The starting design is an antibody Fv that sits against a helical surface of its target, the lichenan-specific phosphotransferase enzyme IIA component from Clostridium. Every structure and binding outcome here comes from computation, and nothing has been measured.

Target sequence: MEGMELIAFNIISNVGTAKSMGIQALIKGRGGNVEEAEKLLEDASVFMREGHKSHAQLIQEEAKGNKQELSLILMHAEDQLMASEIILSLAKEILYMQKEINDLKKK

Starting design: VH: QVQLVQSGAEVKKPGSSVKVSCKASGGNFDNVVVSWVRQAPGQGLEYLGWIYTELGYTKYNEKFKGRVTITADKSTSTAYMELSSLRSEDTAVYYCARRNLSSPGPLVYGFYWGQGTMVTVSS VL: DVVMTQSPLSLPVTLGQPASISCRSSQSVPKNNPLTDLYWFQQRPGQSPRRLIYKISERASGVPDRFSGSGSGTDFTLKISRVEAEDVGVYYCMQLLLLRLTFGQGTKLEIK

Predicted starting complex, target first:
């Protein structure tokens, strides 16, 4: 149980941080700070990778036949991982669009 | 900044219960951990337990398991700690402390204390 | 169970002189993990504790640079390079382990 809680909270903390950074990147990009926003998104991927690393431990154990018992905290970690992945993917596309809009305004 | 405001001082008789509140302002109550810590007069800090507010998921110090209950209400941004079967050695200042699990950069290491609530247990 | 041991428990210091507080944990503190970390808190008389150091050696916002933290593994130190009158209070090390808090006994710093 404690090992599972550690994995779940590691996922929640890392992917939640990545999500927060992705949202901040959009705010920076809308304010004209596109380079800062791009760095924020790049830095966010580090946290996303750490979340995936923790999640991979669960996948590996299940593949070996060592199934984990379901719990609300583990299901929450899965939900946050997916939500953060989606938000970061959308943030990258939105920032690209913002970058093009900003370039057009300079002209 | 998050500010934590706790309920007022209480005087209780042995065998009764006390419930202390801890209200957050200036931020949301999403994805946070609220910990409860007490300090008997002239003594150090002693951990009671924590709650992860997003799910109501709790853990308690074994010493207090069975006597302590920690809850949270996200709609009012308030956490509660209830200690039952009070004894004179439960006389202490009770603190809530908050940290975010998810914040950009160093803010994830943030740790904010309430002002404390004096609970006196006497006959 | 994690045990945090501070020394000294009482620390009288002359104004302007350095002070040093040791903290030893029964379990190692890994680096760069916000769920398992080492903090230092200051509690002035009559006040709530205040965060001084997180991540073993990082100063919290608004903390003077005369405060520094160091250490690794199980051994940690808080140093004050020049003690000022406002530094009077009790200092606690705390280990965060899977969100569980474990405090040292506290070190009472007083001006001689």
């Amino acid at each position: 149980m404690e090992g599972m809680e550690l994995i779940a909270f590691n996922i929640i903390s890392n992917v939640g941080t990545a999500k927060s950074m992705g949202i901040q990147a959009l705010i920076k990009g809308r304010g004209g700070n596109v380079e800062e926003a791009e760095k924020l998104l790049e830095d966010a991927s580090v946290f996303m990778r750490e979340g995936h690393k923790s999640h991979a431990q669960l996948i590996q154990e299940e593949a070996k036949g060592n199934k984990q018992e379901l719990s609300l905290i583990l299901m929450h970690a899965e939900d946050q991982l997916m939500a953060s992945e989606i938000i970061l993917s959308l943030a990258k596309e939105i920032l690209y669009m913002q970058k093009e809009i900003n370039d057009l305004k300079k002209k | 900044q998050v500010q934590l405001v706790q309920s007022g001082a209480e005087v209780k008789k042995p065998g009764s219960s006390v419930k202390v509140s801890c209200k957050a302002s200036g931020g949301n109550f999403d994805n946070v951990v609220v910990s409860w810590v007490r300090q008997a007069p002239g003594q150090g800090l002693e951990y009671l337990g924590w709650i992860y507010t997003e799910l109501g998921y709790t853990k308690y110090n074994e010493k207090f398991k069975g006597r302590v209950t920690i809850t949270a209400d996200k709609s009012t941004s308030t956490a509660y700690m209830e200690l039952s079967s009070l004894r004179s050695e439960d006389t202490a200042v009770y603190y809530c402390a908050r940290r975010n699990l998810s914040s950009p950069g160093p803010l994830v290491y943030g740790f904010y204390w309430g002002q404390g609530t004096m609970v006196t247990v006497s006959s | 169970d994690v045990v945090m041991t501070q020394s000294p428990l009482s620390l009288p210091v002359t104004l302007g002189q350095p002070a040093s507080i040791s903290c030893r944990s029964s379990q190692s503190v890994p680096k760069n993990n916000p769920l398992t970390d080492l903090y230092w808190f200051q509690q002035r008389p009559g006040q709530s504790p205040r965060r001084l150091i997180y991540k073993i050696s990082e100063r919290a916002s608004g903390v003077p640079d005369r405060f520094s933290g160091s250490g690794s593994g199980t051994d940690f130190t808080l140093k004050i390079s020049r003690v000022e009158a406002e530094d009077v209070g009790v200092y606690y090390c705390m280990q965060l382990l899977l969100l569980r808090l474990t405090f040292g006994q506290g070190t009472k710093l007083e001006i001689k």

Binder residues carry the prefix H: for the heavy chain or L: for the light chain, and target residues have no prefix. Numbering runs sequentially along each chain, not by an antibody scheme.

The target's F9 lies amid H:W50, H:Y52, H:L101, L:L35 and L:L99. On one side, CDR-H2 covers L72, I73 and H76, with a hydrogen bond from H:Y52 to H76. The same loop holds E5 through a hydrogen bond from H:Y57 and a salt bridge from H:K59. CDR-H3 runs along S13, G16 and S20, while the light chain also reaches L6 and N10. Each variant is built on the best design so far, the incumbent, and compared with it.

## Variant 1: a shorter acid

Is H:E54D predicted to enhance binding to the target?

Result: Yes, it enhances predicted binding, and this variant becomes the incumbent.

In CDR-H2, H:E54 rests against the target's H76. Aspartate keeps the negative charge but is a methylene shorter, and it only grazes that histidine. A smaller, less flexible acid may be easier to accommodate here, though the contacts alone do not explain the gain.

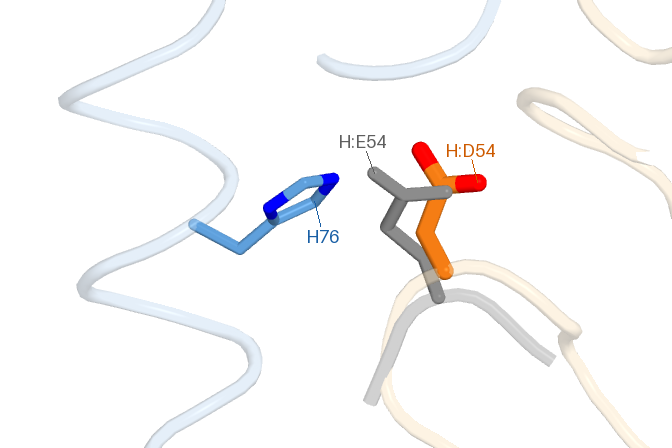
H:E54D beside the target's H76, with the old side chain in gray, the new one in orange and the target residue in blue. Here and below, any dashes link polar atoms that lie close in one sampled model; some don't hold up in repeat predictions, and the text doesn't count them.

## Variant 2: another positive charge

Does the H:K59R variant show higher predicted affinity than the incumbent?

Result: No, the two are comparable, and H:K59 stays.

Lysine and arginine both form a salt bridge from this CDR-H2 position to the target's E5. The charge pairing survives, and arginine's broader guanidinium group appears to add nothing to it.

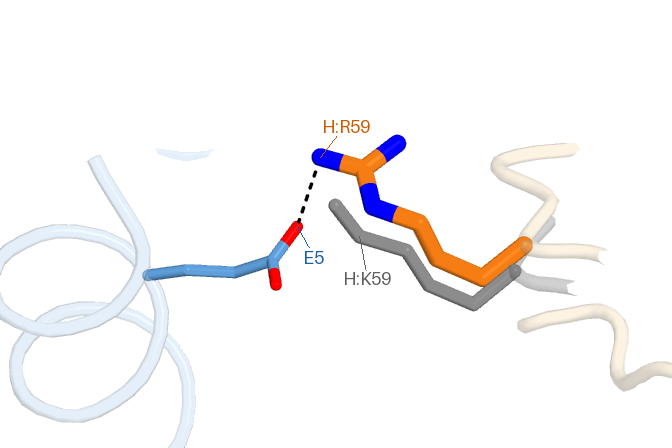
H:K59R shown with the target's E5.

## Variant 3: methionine in CDR-H2

Does H:L55M weaken or strengthen the modelled association with the target?

Result: It does neither, so the incumbent keeps H:L55.

Methionine lies against the target's L72, I73 and H76, just as leucine does. This largely hydrophobic patch seems equally content with a branched side chain or a flexible one of similar size.

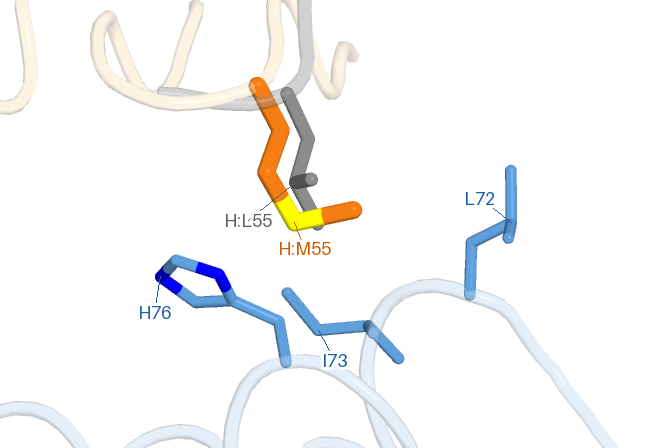
H:L55M next to the target's L72, I73 and H76.

## Variant 4: an amide in CDR-H3

Is the H:L101Q variant expected to bind worse than the incumbent?

Result: Yes, far worse, and it is set aside.

H:L101 nestles against the target's F9 and S13, and its backbone hydrogen bonds to S13. With glutamine, the binder can no longer be placed reliably on the target, so there are no new contacts to read. A likely cause is the cost of burying a polar amide beside the phenyl ring of F9.

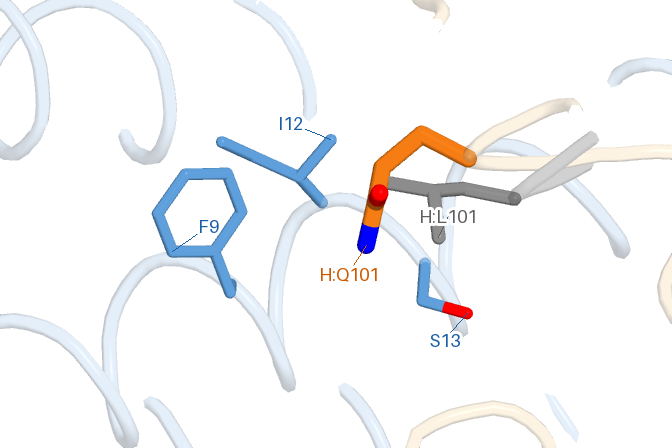
H:L101Q with the target's F9, I12 and S13.

## Variant 5: valine in CDR-L3

If L:L99V goes into the binder, is the computed complex more or less stable?

Result: About equally stable, which leaves the incumbent in place.

The smaller valine still reaches the target's F9, as leucine does. Elsewhere, H:W50 picks up E5, H:P106 meets M21 and H:Y109 hydrogen bonds to T17, while H:L101 loses its packing against S13 and H:P104 leaves M21. These shifts may roughly cancel.

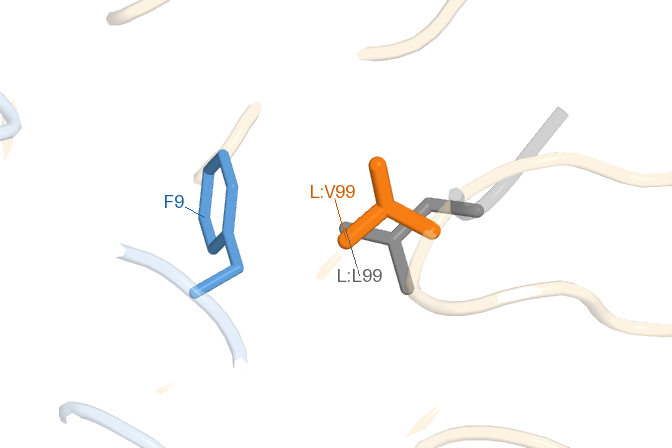
L:L99V beside the target's F9.

## Variant 6: changes across three loops

Does H:Y52V + H:V108T + L:L35R enhance predicted binding?

Result: No, it greatly reduces predicted binding, and none of the substitutions is kept.

In the incumbent, H:Y52 spans the target's F9, I12, I73 and H76 and hydrogen bonds to H76. L:L35, in CDR-L1, covers F9 and N10, while H:V108, in CDR-H3, only brushes S13. The variant has no dependable bound arrangement. Removing the tyrosine ring and putting a charge near F9 are both plausible causes, but neither is tested alone.

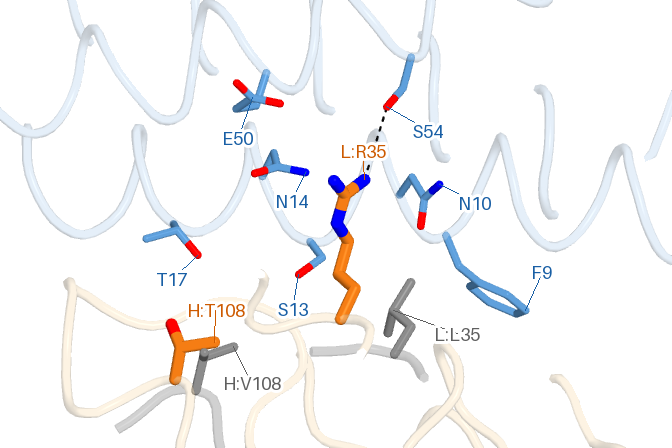
L:L35R and H:V108T among target residues including F9, N10, S13 and T17.

## Variant 7: a ring in CDR-L3

Does the L:L99F variant show enhanced computed affinity over the incumbent?

Result: Yes, computed affinity is enhanced, and L:L99F joins H:E54D in the incumbent.

Both leucine and phenylalanine contact the target's F9, but a ring offers a broader surface and the possibility of aromatic pairing. That could explain why phenylalanine helps where valine makes no difference. Elsewhere, L:T36 now meets the target's L6, and H:P104 loses touch with M21.

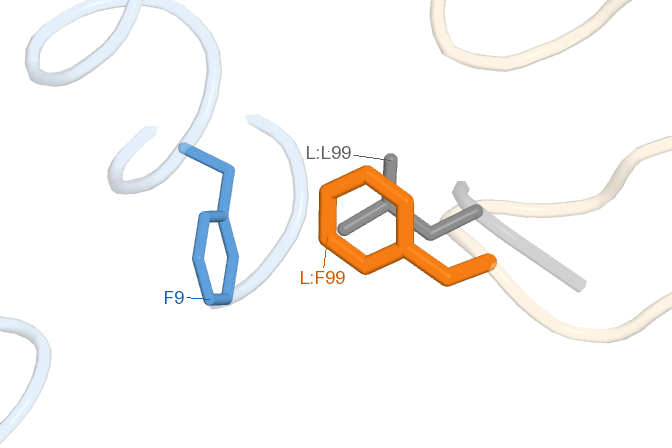
L:L99F beside the target's F9.

## Variant 8: CDR-H1 and CDR-H3 together

Does H:N31V + H:L101Q + H:S102T weaken or strengthen the predicted association?

Result: It weakens it severely, and the incumbent stands.

Before the change, H:N31 hydrogen bonds to the backbone of the target's I12, H:L101 engages F9 and S13, and H:S102 sits against G16. Afterward, the binder's position is too uncertain to describe. Valine cannot make asparagine's side-chain hydrogen bond, but H:L101Q causes a large drop by itself, so the other two substitutions cannot be judged.

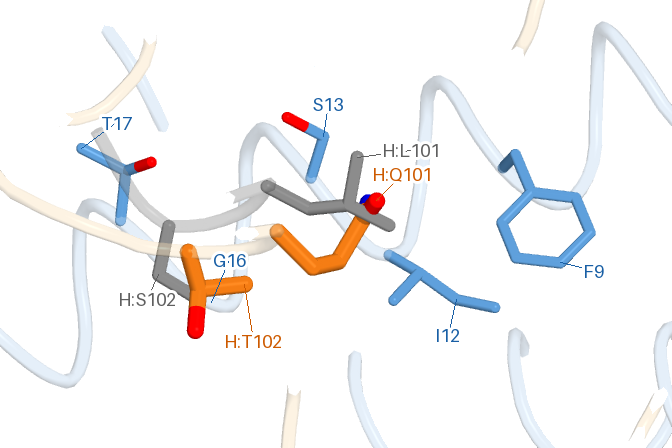
H:L101Q and H:S102T with the target's F9, I12, S13, G16 and T17.

## Variant 9: leucine opposite a glycine

Is the H:S102L variant a worse binder than the incumbent in the predictions?

Result: Yes, it is worse, and it is not carried forward.

H:S102 faces the target's G16, where the lack of a side chain lets CDR-H3 come close to the helix. Leucine touches S13 as well as G16, yet the extra contact does not pay off. Its bulk probably suits this close approach poorly.

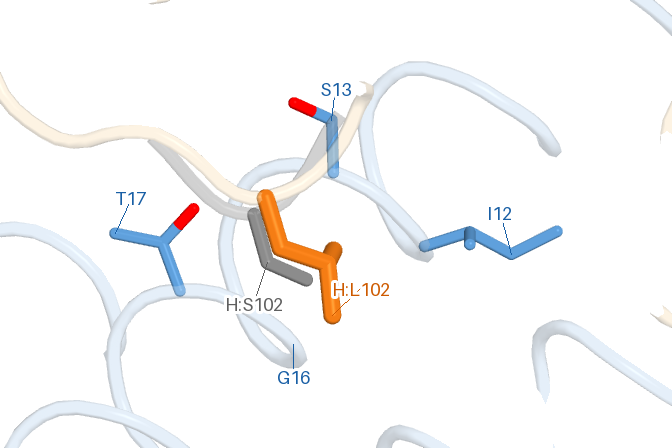
H:S102L near the target's I12, S13, G16 and T17.

## Variant 10: the middle of CDR-H3

With H:S102A + H:S103Q + H:G105P in the binder, is the modelled complex more or less stable?

Result: More stable, and all three substitutions enter the incumbent.

H:A102 keeps serine's contact with the target's G16, and H:Q103 keeps the backbone hydrogen bond to T17. Where H:G105 hardly reaches F47, proline settles against it. Proline also restricts the backbone, so a firmer loop with more nonpolar contact is a reasonable explanation, though the gain belongs to the set as a whole.

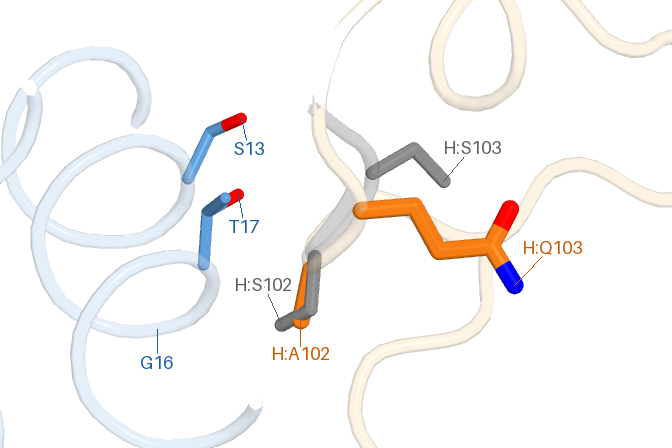
H:S102A and H:S103Q with the target's S13, G16 and T17.

## Variant 11: proline to glutamine

Is H:P104Q expected to enhance binding?

Result: No, it reduces predicted binding, so the proline stays.

In the incumbent, H:P104 fits against the target's T17, M21 and F47. Glutamine gives up that patch and merely skims S20 and Q24. Packing is also lost between H:P105 and F47, H:L101 and S13, and L:T36 and L6, although H:Y109 gains a hydrogen bond to S13. The proline seems to supply both nonpolar surface and loop shape.

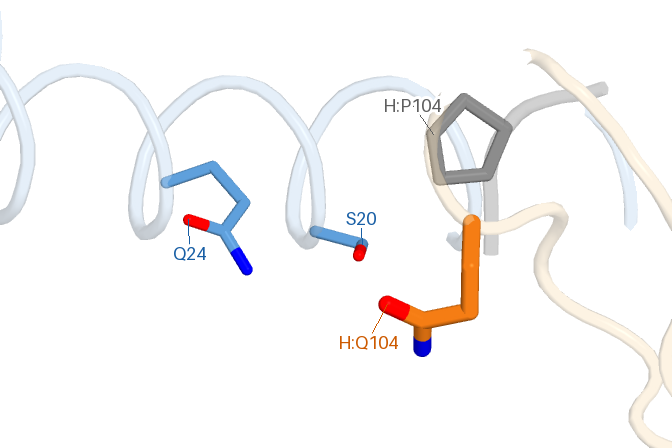
H:P104Q near the target's S20 and Q24, with the old binder laid onto the new pose.

## Variant 12: CDR-H3 with CDR-L2

Does H:L101I + H:Q103G + L:E58D raise predicted affinity above the incumbent's?

Result: No, predicted affinity is diminished, and the variant is dropped.

Isoleucine at H:101 keeps the F9 contact and the backbone hydrogen bond to S13, but no longer packs against that serine. H:G103 retains the backbone hydrogen bond to T17, while its neighbor H:P104 comes away from T17 and F47. Neither acid at L:58 makes lasting contact with the target. The contacts point to CDR-H3 without singling out a substitution.

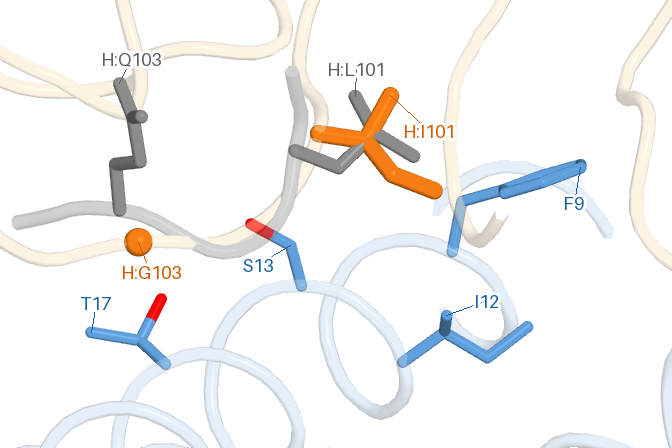
H:L101I and H:Q103G with the target's F9, I12, S13 and T17.

## Variant 13: the glycine alone

Does H:Q103G by itself weaken or strengthen the computed association?

Result: It weakens it, and H:Q103 is retained.

Again the backbone hydrogen bond to the target's T17 survives, and again H:P104 loses T17 and F47. Glycine is therefore enough to produce that shift, probably by loosening the loop. A residue that bonds through its backbone can still matter for how it positions its neighbors.

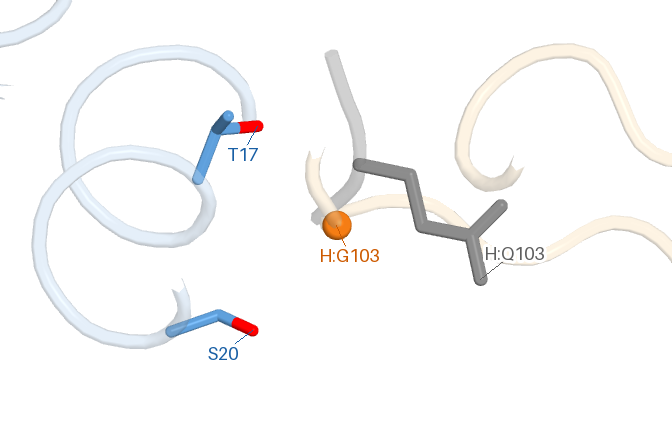
H:Q103G beside the target's T17 and S20.

## Variant 14: both CDR3 loops

Is H:L101V + L:L97K + L:F99S predicted to bind worse than the incumbent?

Result: Yes, worse, so the incumbent is unchanged.

Valine at H:101 keeps the backbone hydrogen bond to S13 but loses leucine's packing against F9 and S13. Serine at L:99 also lets go of F9, and L:97 has no persistent target contact before or after. Elsewhere, H:A102 gains a backbone hydrogen bond to S20, and L:T36 leaves L6. Thinner cover around F9 is the likeliest cause, though the substitutions are not separated.

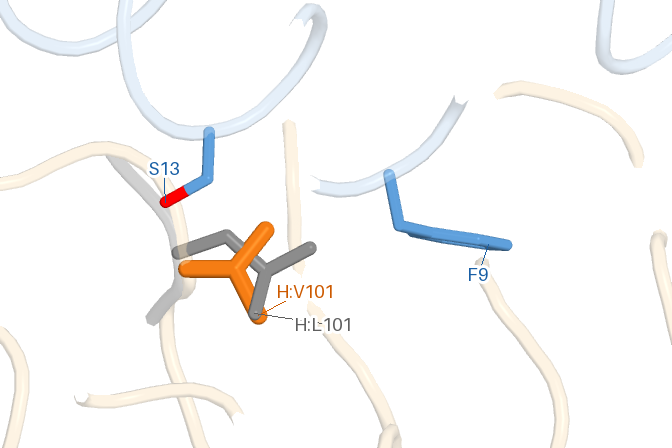
H:L101V with the target's F9 and S13.

## What this target wants

The best design overall carries H:E54D + H:S102A + H:S103Q + H:G105P + L:L99F. It is predicted to bind far better than the start, and its interface is modelled with confidence.

Final design: VH: QVQLVQSGAEVKKPGSSVKVSCKASGGNFDNVVVSWVRQAPGQGLEYLGWIYTDLGYTKYNEKFKGRVTITADKSTSTAYMELSSLRSEDTAVYYCARRNLAQPPPLVYGFYWGQGTMVTVSS VL: DVVMTQSPLSLPVTLGQPASISCRSSQSVPKNNPLTDLYWFQQRPGQSPRRLIYKISERASGVPDRFSGSGSGTDFTLKISRVEAEDVGVYYCMQLLLFRLTFGQGTKLEIK

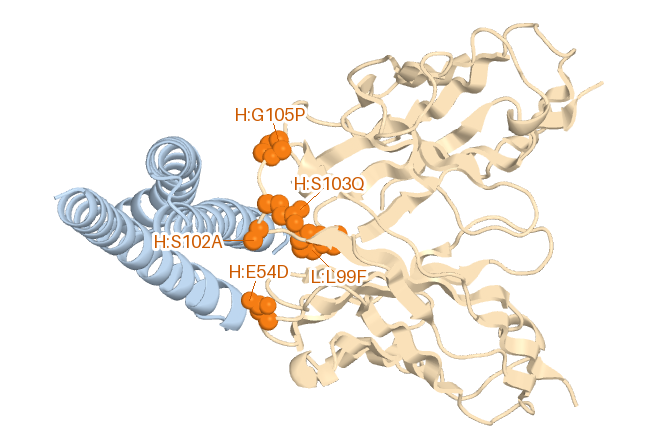
The final complex, with the target in pale blue, the binder in pale orange and the side chains that differ from the start as orange spheres.

The predictions favor a hydrophobic, aromatic enclosure for the target's F9, built from H:W50, H:Y52, H:Y57, H:L101, L:L35, L:L98 and L:F99. Within it, they prefer leucine over glutamine at H:101, and phenylalanine over leucine or valine at L:99.

Along CDR-H3, they favor a small residue at H:102 opposite G16, glutamine over glycine at H:103, and proline at H:104 against T17, M21 and F47. Proline at H:105 also meets F47, though it is supported only as part of a combination. In CDR-H2, aspartate is preferred to glutamate at H:54, leucine or methionine serves at H:55, and lysine or arginine at H:59 pairs with E5.

The predictions argue against polar side chains in place of the hydrophobic ones around F9, bulk opposite G16, and substitutions that pull the middle of CDR-H3 away from T17 and F47.